Scientist: The target is a DUF6933 domain-containing protein from Gammaproteobacteria: MIRLHCTKDLLKRLPLQANGRIRTPRHSRVAANDDDLETRLSGWHAKRLLIQRRQCLLFVHDATRFPVFVPAVLKAVFAALDYHFSTSFMNTLLKTGADNELMDRAQAALAPLVCDSVCDRSVQGTMNQMGQDLDYLFDDDRTPVNELTGYRQGAWLADRPCMVKGGKECLWPKQAMRDFLLDQGH

The starting design is an 88-residue minibinder: MTAKELVDELYELARELFEAIDKSPFDDPNDDPKVKKIKKEIKKTIKKLAKEAGLEDEYKDDDIDKMFLPHDGFDLIAIHKIAAGARR

The two are predicted to dock like this:
Amino acid sequence: MIRLHCTKDLLKRLPLQANGRIRTPRHSRVAANDDDLETRLSGWHAKRLLIQRRQCLLFVHDATRFPVFVPAVLKAVFAALDYHFSTSFMNTLLKTGADNELMDRAQAALAPLVCDSVCDRSVQGTMNQMGQDLDYLFDDDRTPVNELTGYRQGAWLADRPCMVKGGKECLWPKQAMRDFLLDQGH
Amino acid sequence: MTAKELVDELYELARELFEAIDKSPFDDPNDDPKVKKIKKEIKKTIKKLAKEAGLEDEYKDDDIDKMFLPHDGFDLIAIHKIAAGARR
């Protein structure tokens, strides 16, 4: 499983089971790693954003701050979040220039989400900053957010520095995710 | 070709597409013959992968055409699902 720490606003919109798993339509289910063991990729935060009056989702990986942006979501996306998260993560990673070895390692670590309301203030701070960066990116209404996949925007966010530990350390999500996936030992 | 080889080919074609769009001299990269050629190869390769995975009924021409968005040039939403199905 992959643990997803949601804001209360997002959590209320998810069709959750008692165990925190999403009640997902059969055709949208992620088949890999469908057990209760956390994969190495586990540990993300997610929040809902409003951009051009459209609901969007931002996911940030706890260890690497790697972002995934899913623009202009409709109600059906919340029920199929496992599929949309996994697909958007893999395509964002590819857009950052990941090679096939990195893609294979990432795919092996994908799993269904288990959602909760646990909060890490440092990761929330990163999400808030990235939310502001996205607001600036869409300040010009020339590109409708509902005509985008979000992969370019996610890759752009991943190639920007994140300040962590109260500004004492700088983290580059693209490189951090690469190092994180490649350092997974056997 | 195996499913894994087809997935590897799709990743390479997607990288080529992204590069071709970024470097295109055309005002609309979708009018660029180089971009069009790569998109045609991607569509052909997706059909092969879907057949190998037993998913050809889910990835008809219309379904694949929807993967090409005007502003992103290409949407690979289905690669993860097809690749997972092919490992069965």

Where do they meet?

Colleague: Mostly along the target's helices. Binder helix 1 lays Tyr11, Arg15 and Phe18 around target Leu94. A binder loop passes target Thr149 and Tyr151, then leads into helix 4, which meets target Tyr83, Thr87 and Asn91. All structures and outcomes here are computed, with nothing measured.

Scientist: What does D8N+D75Q do? Asp8, in helix 1, lies near the like charge of target Asp104, while loop residue Asp75 touches target Thr149 and hydrogen-bonds to Tyr151.

Colleague: The design ranks about level with the start, which stays the running best. Asn8 grazes target Asn100, and Gln75 bonds to target Tyr83. Removing the repulsion brings no evident gain in this pairing.

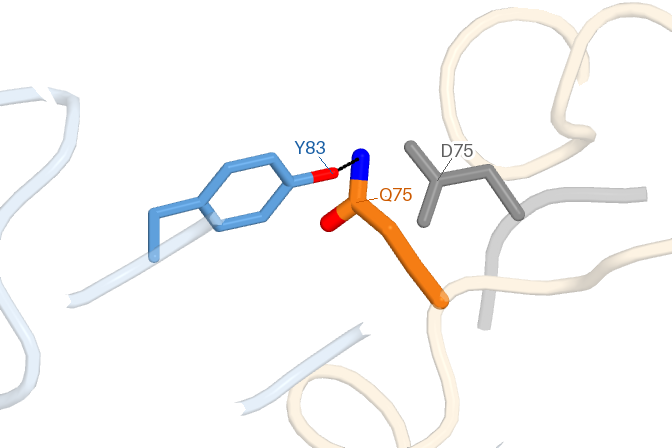
D75Q beside target Tyr83, with the old side chain gray, the new one orange and the target blue. Throughout, dashed lines are the polar contacts of just the one model drawn; only those that persist from model to model count as bonds in the text.

Scientist: And P70G? That loop proline has no steady target contact.

Colleague: It ranks far better and becomes the running best. Gly70 only brushes target Thr149, but binder Asp72 now rests against target Lys95, while binder His71 stops resting on target Glu147. Glycine probably allows a backbone shape that proline's ring forbids.

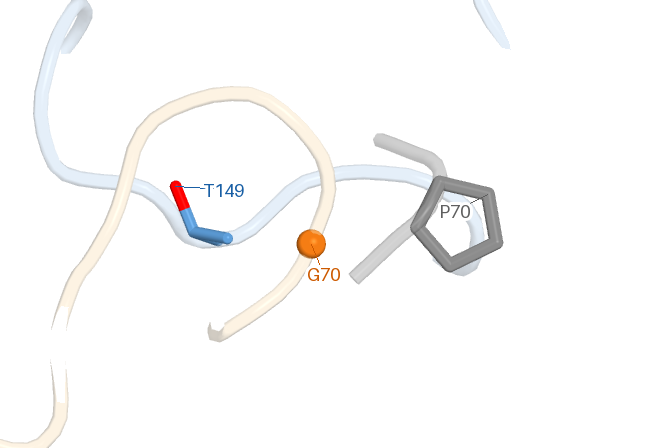
P70G with target Thr149.

Scientist: With Gly70 kept, what about D8L+D22Q? Asp8 now has a backbone hydrogen bond with target Asn100, and Asp22, further along helix 1, forms a salt bridge with target Arg152.

Colleague: That ranks worse. Leu8 leans on target Asn100, and Gln22 has no steady partner. Losing either polar interaction could be responsible, but the pair doesn't separate them.

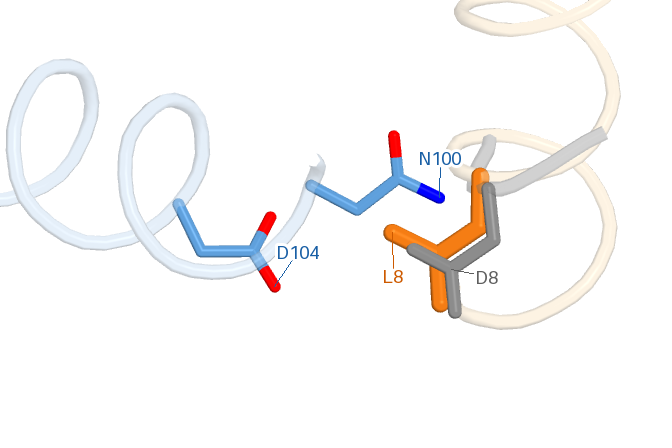
D8L with target Asn100 and Asp104.

Scientist: How does F74R+I77T fare? Loop residue Phe74 makes a backbone hydrogen bond with target Asn91, and Ile77, in helix 4, lies against target Tyr83, Ser86 and Thr87.

Colleague: It ranks far worse, and the binder shifts on the target. Arg74 reaches target Thr149 and the Leu148 backbone, Thr77 loses target Ser86, and binder Asp75 leaves target Tyr83. A smaller, more polar residue may anchor helix 4 poorly, or arginine may pull the loop aside.

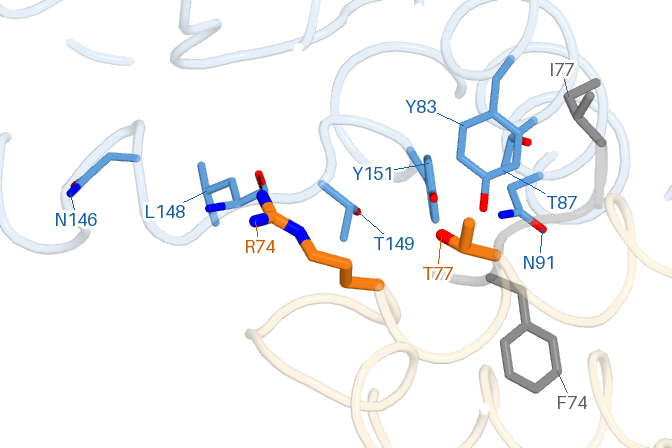
F74R+I77T with target residues including Tyr83, Thr87, Asn91, Leu148 and Thr149.

Scientist: What about L69R+G70A in the loop? Leu69 lightly touches target Tyr83, Thr87, Asn91, Thr149 and Tyr151, and Gly70 brushes Thr149.

Colleague: The pair ranks far worse. Arg69 skims target His84, Thr149 and Tyr151, Ala70 has no steady contact, and binder Asp72 no longer rests on target Lys95. This fits a loop that needs glycine's freedom, though the new charge could equally be the cause.

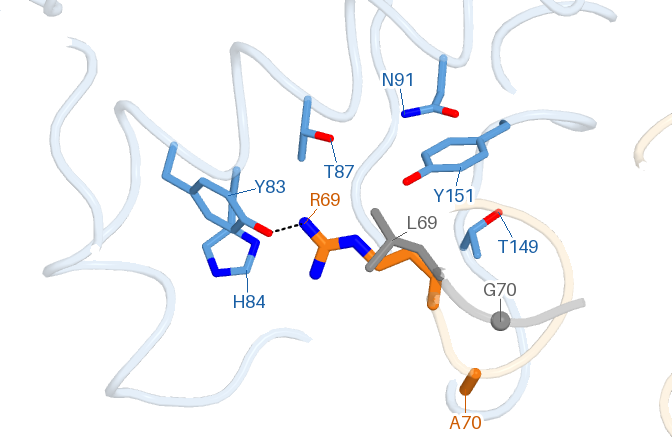
L69R+G70A with target Tyr83, His84, Thr87, Asn91, Thr149 and Tyr151.

Scientist: And D75E+L76P? Asp75 now hydrogen-bonds to target Tyr83, and Leu76 opens helix 4 against target Met90 and Asn91.

Colleague: The ranking hardly moves, so neither is kept. Glu75 bonds to target Tyr83 and Thr87, and Pro76 keeps leucine's partners. Proline is compact, nonpolar and often comfortable at the start of a helix, which may explain the tolerance.

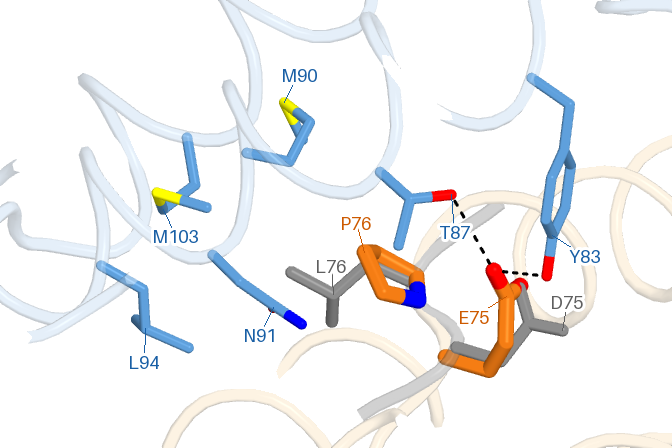
D75E+L76P with target residues including Tyr83, Thr87, Met90 and Asn91.

Scientist: What happens with G73S+I79V? Gly73, in the loop, grazes target Asn91 and Tyr151, while Ile79, in helix 4, has no steady target partner.

Colleague: This design ranks better and takes over as the running best. Ser73 hydrogen-bonds to target Lys95 and sits against Tyr151, while Val79 stays off the target. Binder Phe18 trades target Leu94 for Arg152, and binder His80 gains a bond to target Gln107. Serine's hydroxyl offers a plausible explanation, but neither replacement appears alone.

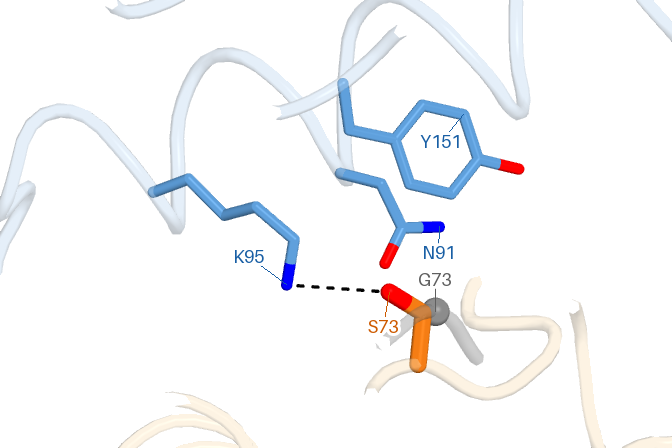
G73S with target Asn91, Lys95 and Tyr151.

Scientist: Carrying both forward, what does L76K do where leucine meets target Met90 and Asn91?

Colleague: It ranks far worse. Lys76 hydrogen-bonds to target Asn91 but loses Met90. A charged group probably suits this partly nonpolar spot badly, even with a polar partner nearby.

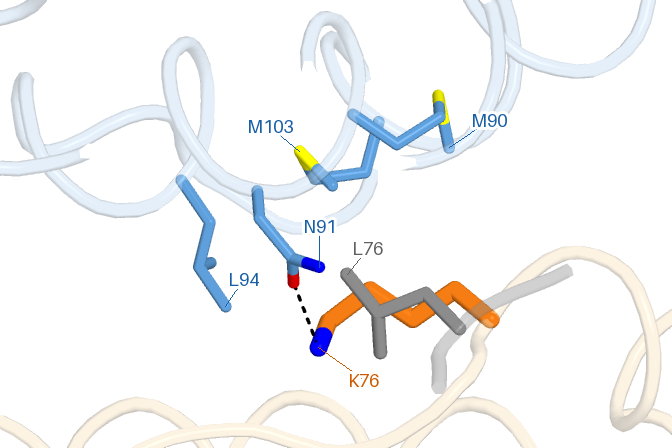
L76K with target Met90, Asn91, Leu94 and Met103.

Scientist: And D8S alone, removing the negative charge near target Asp104?

Colleague: There is no real change in rank. Ser8 just reaches target Asn100, and binder Lys4 loses its salt bridge with target Asp104. That loss may offset any relief from repulsion.

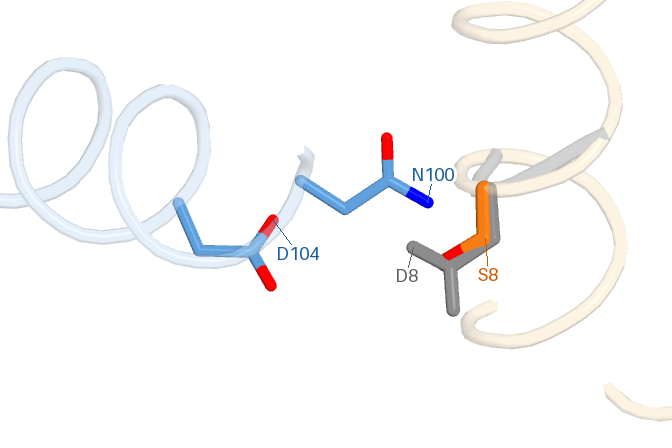
D8S with target Asn100 and Asp104.

Scientist: What about A14V? Ala14, in helix 1, only skims target Leu94.

Colleague: It ranks about the same. Val14 makes fuller contact with that leucine, but binder Phe18 loses target Arg152. The added nonpolar contact seems to be traded against contacts nearby.

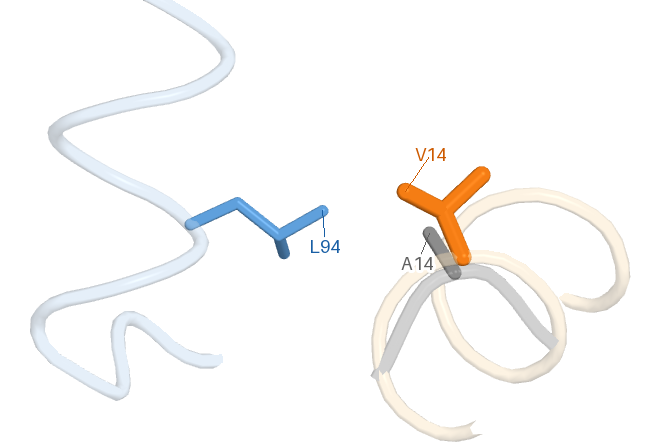
A14V with target Leu94.

Scientist: How about F18M+A78K? Phe18 lies against target Lys95 and Arg152, with a backbone hydrogen bond to the latter. Ala78, in helix 4, has no steady target contact.

Colleague: The design ranks worse. Met18 settles against target Asn91, Leu94 and Lys95, and Lys78 finds no partner. Binder Asp72 loses the salt bridges it makes with target Lys95 and Arg152 in the running best. That may be the cost, though either replacement could cause it.

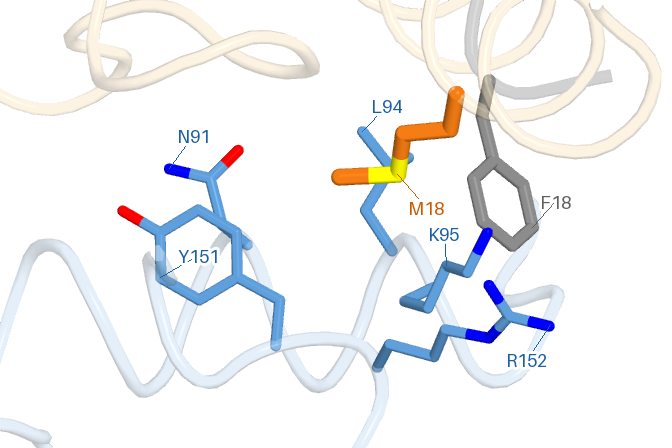
F18M with target Asn91, Leu94, Lys95, Tyr151 and Arg152.

Scientist: And D22Y, where aspartate pairs with target Arg152?

Colleague: It ties, roughly, with the running best. Tyr22 lies against the same arginine. Aromatic rings associate well with arginine's flat charged group, so this contact may substitute for the salt bridge, whereas the earlier Gln22 makes neither.

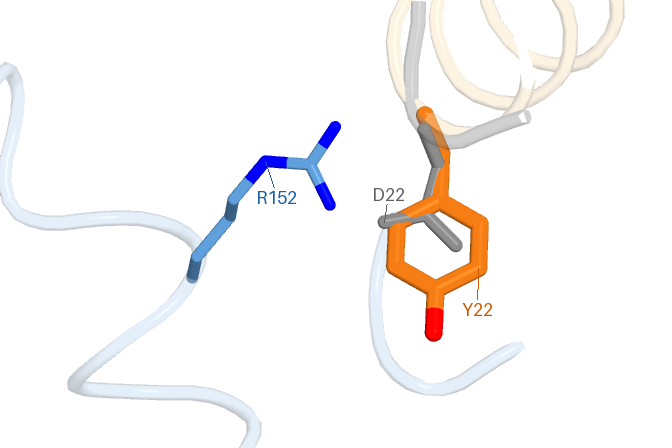
D22Y with target Arg152.

Scientist: What does K81I do? Lys81, in helix 4, has only a glancing contact with target His27.

Colleague: The rank is essentially unchanged. Ile81 has no steady target partner, and binder His80 loses its bond to target Gln107. This edge of the interface appears to contribute little.

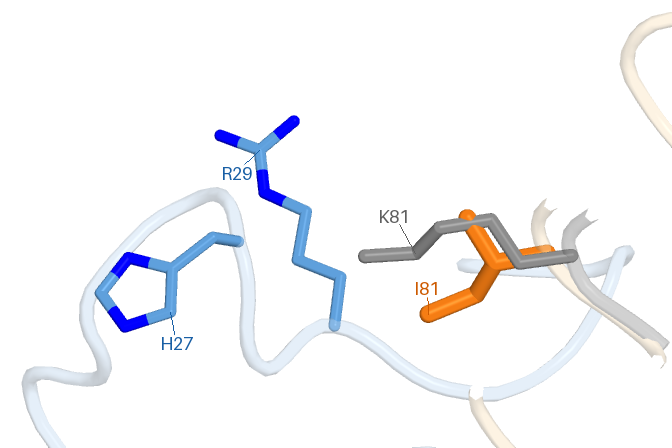
K81I with target His27 and Arg29.

Scientist: And K4R+Y11K in helix 1? Lys4 forms a salt bridge with target Asp104, and Tyr11 covers target Asn100 and Met103.

Colleague: Together they rank far worse. Arg4 keeps the bridge, and Lys11 retains tyrosine's partners while adding its own bridge to target Asp104. The contacts don't explain the drop. Perhaps a broad ring covers the methionine better than a flexible charged chain does, but Y11K isn't isolated.

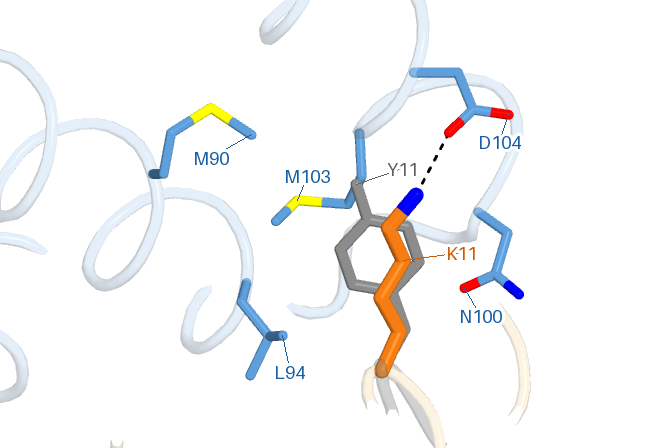
Y11K with target Met90, Leu94, Asn100, Met103 and Asp104.

Scientist: What about A14L+F18M, with Ala14 skimming target Leu94 and Phe18 against target Lys95 and Arg152?

Colleague: That ranks about level, so the running best stands. Leu14 rests on target Leu94, and Met18 spreads across target Asn91, Leu94, Lys95 and Tyr151. Methionine is therefore tolerable here. Leucine may compensate for the missing ring, or Lys78 may be the trouble in the earlier pair.

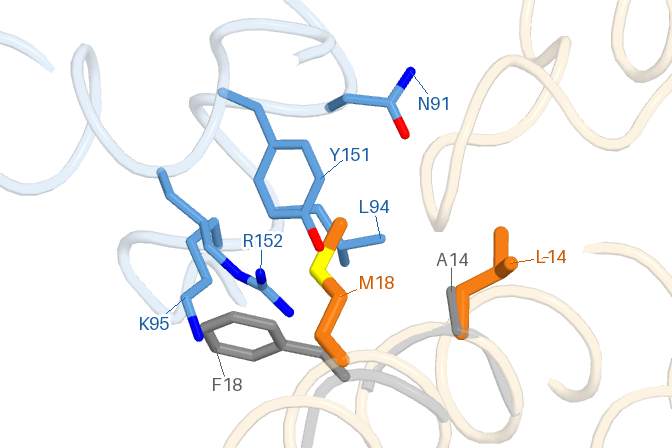
A14L+F18M with target Asn91, Leu94, Lys95, Tyr151 and Arg152.

Scientist: How does D72K fare? Loop residue Asp72 has salt bridges with target Lys95 and Arg152, plus a backbone hydrogen bond with Lys95.

Colleague: It ranks worse. Lys72 only grazes target Glu147, Thr149 and Tyr151, and binder Ser73 loses its bond to target Lys95. The target's positive patch probably repels the lysine and unsettles the loop.

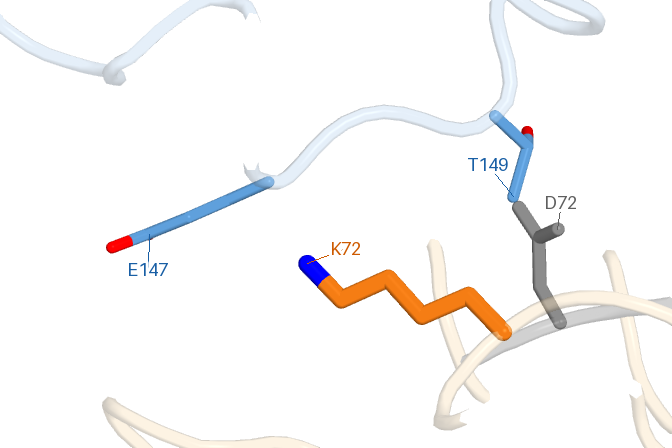
D72K with target Glu147 and Thr149.

Scientist: And H80S? His80, in helix 4, touches target Gln107 and hydrogen-bonds to it.

Colleague: The ranking holds about steady. Ser80 preserves both interactions, suggesting that a small polar side chain is enough here.

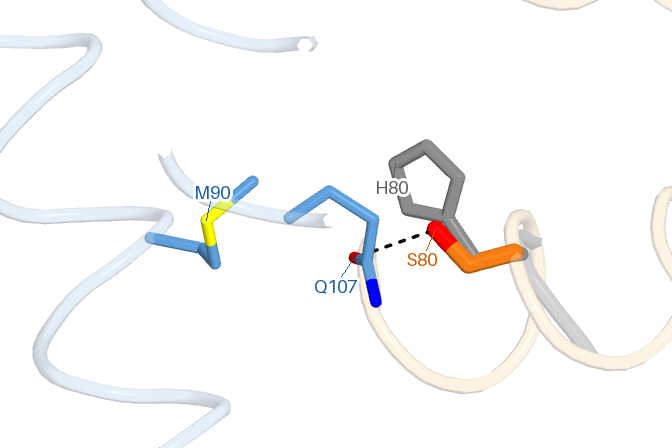
H80S with target Met90 and Gln107.

Scientist: What does L76Y do to the position facing target Met90 and Asn91?

Colleague: This design ranks far worse. Tyr76 keeps both partners and adds target Leu94, but binder Phe18 loses target Arg152, and binder Asp72 loses its backbone bond with target Lys95. The ring may be too bulky. Alongside the lysine and proline designs, this suggests a need for something compact and nonpolar.

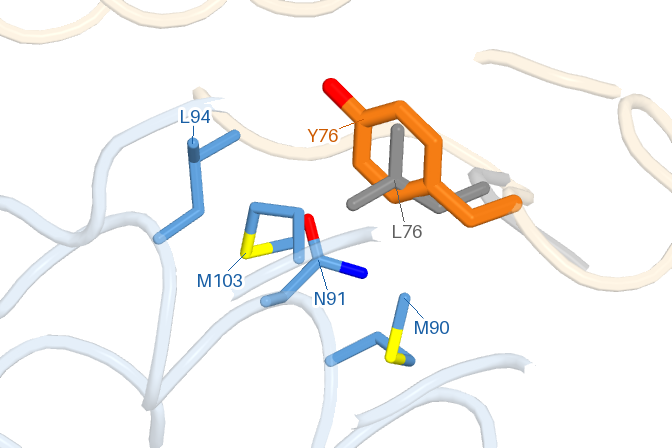
L76Y with target Met90, Asn91, Leu94 and Met103.

Scientist: Which design is best overall?

Colleague: The one carrying P70G+G73S+I79V, which ranks far better than the start and has a confidently predicted interface: MTAKELVDELYELARELFEAIDKSPFDDPNDDPKVKKIKKEIKKTIKKLAKEAGLEDEYKDDDIDKMFLGHDSFDLIAVHKIAAGARR

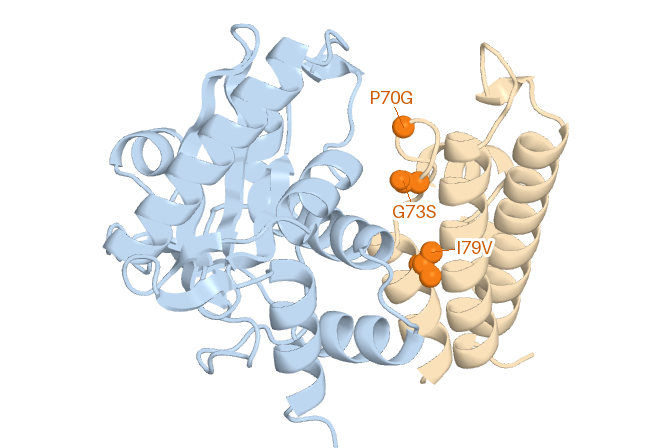
The whole final complex, with the target pale blue, the binder pale orange and side chains that differ from the start as orange spheres.

Scientist: So what does this target want from a binder?

Colleague: In the loop, the predictions favor glycine at 70, an acidic residue at 72 facing target Lys95 and Arg152, and serine at 73, seen only together with Val79. In helix 4, they favor a compact nonpolar residue at 76 against target Met90. Paired replacements suggest, less firmly, keeping Leu69 and Phe74, a nonpolar Ile77 against target Tyr83, and an aromatic Tyr11 over target Met103. Phenylalanine suits 18, as does methionine alongside Leu14, and 22 accepts aspartate or tyrosine against target Arg152. Binder positions 8, 14, 75, 80 and 81 tolerate some change without gain.

The predictions disfavor proline at 70, a positive charge at 72, and lysine or a bulky ring at 76, even where the new side chain makes fresh contacts.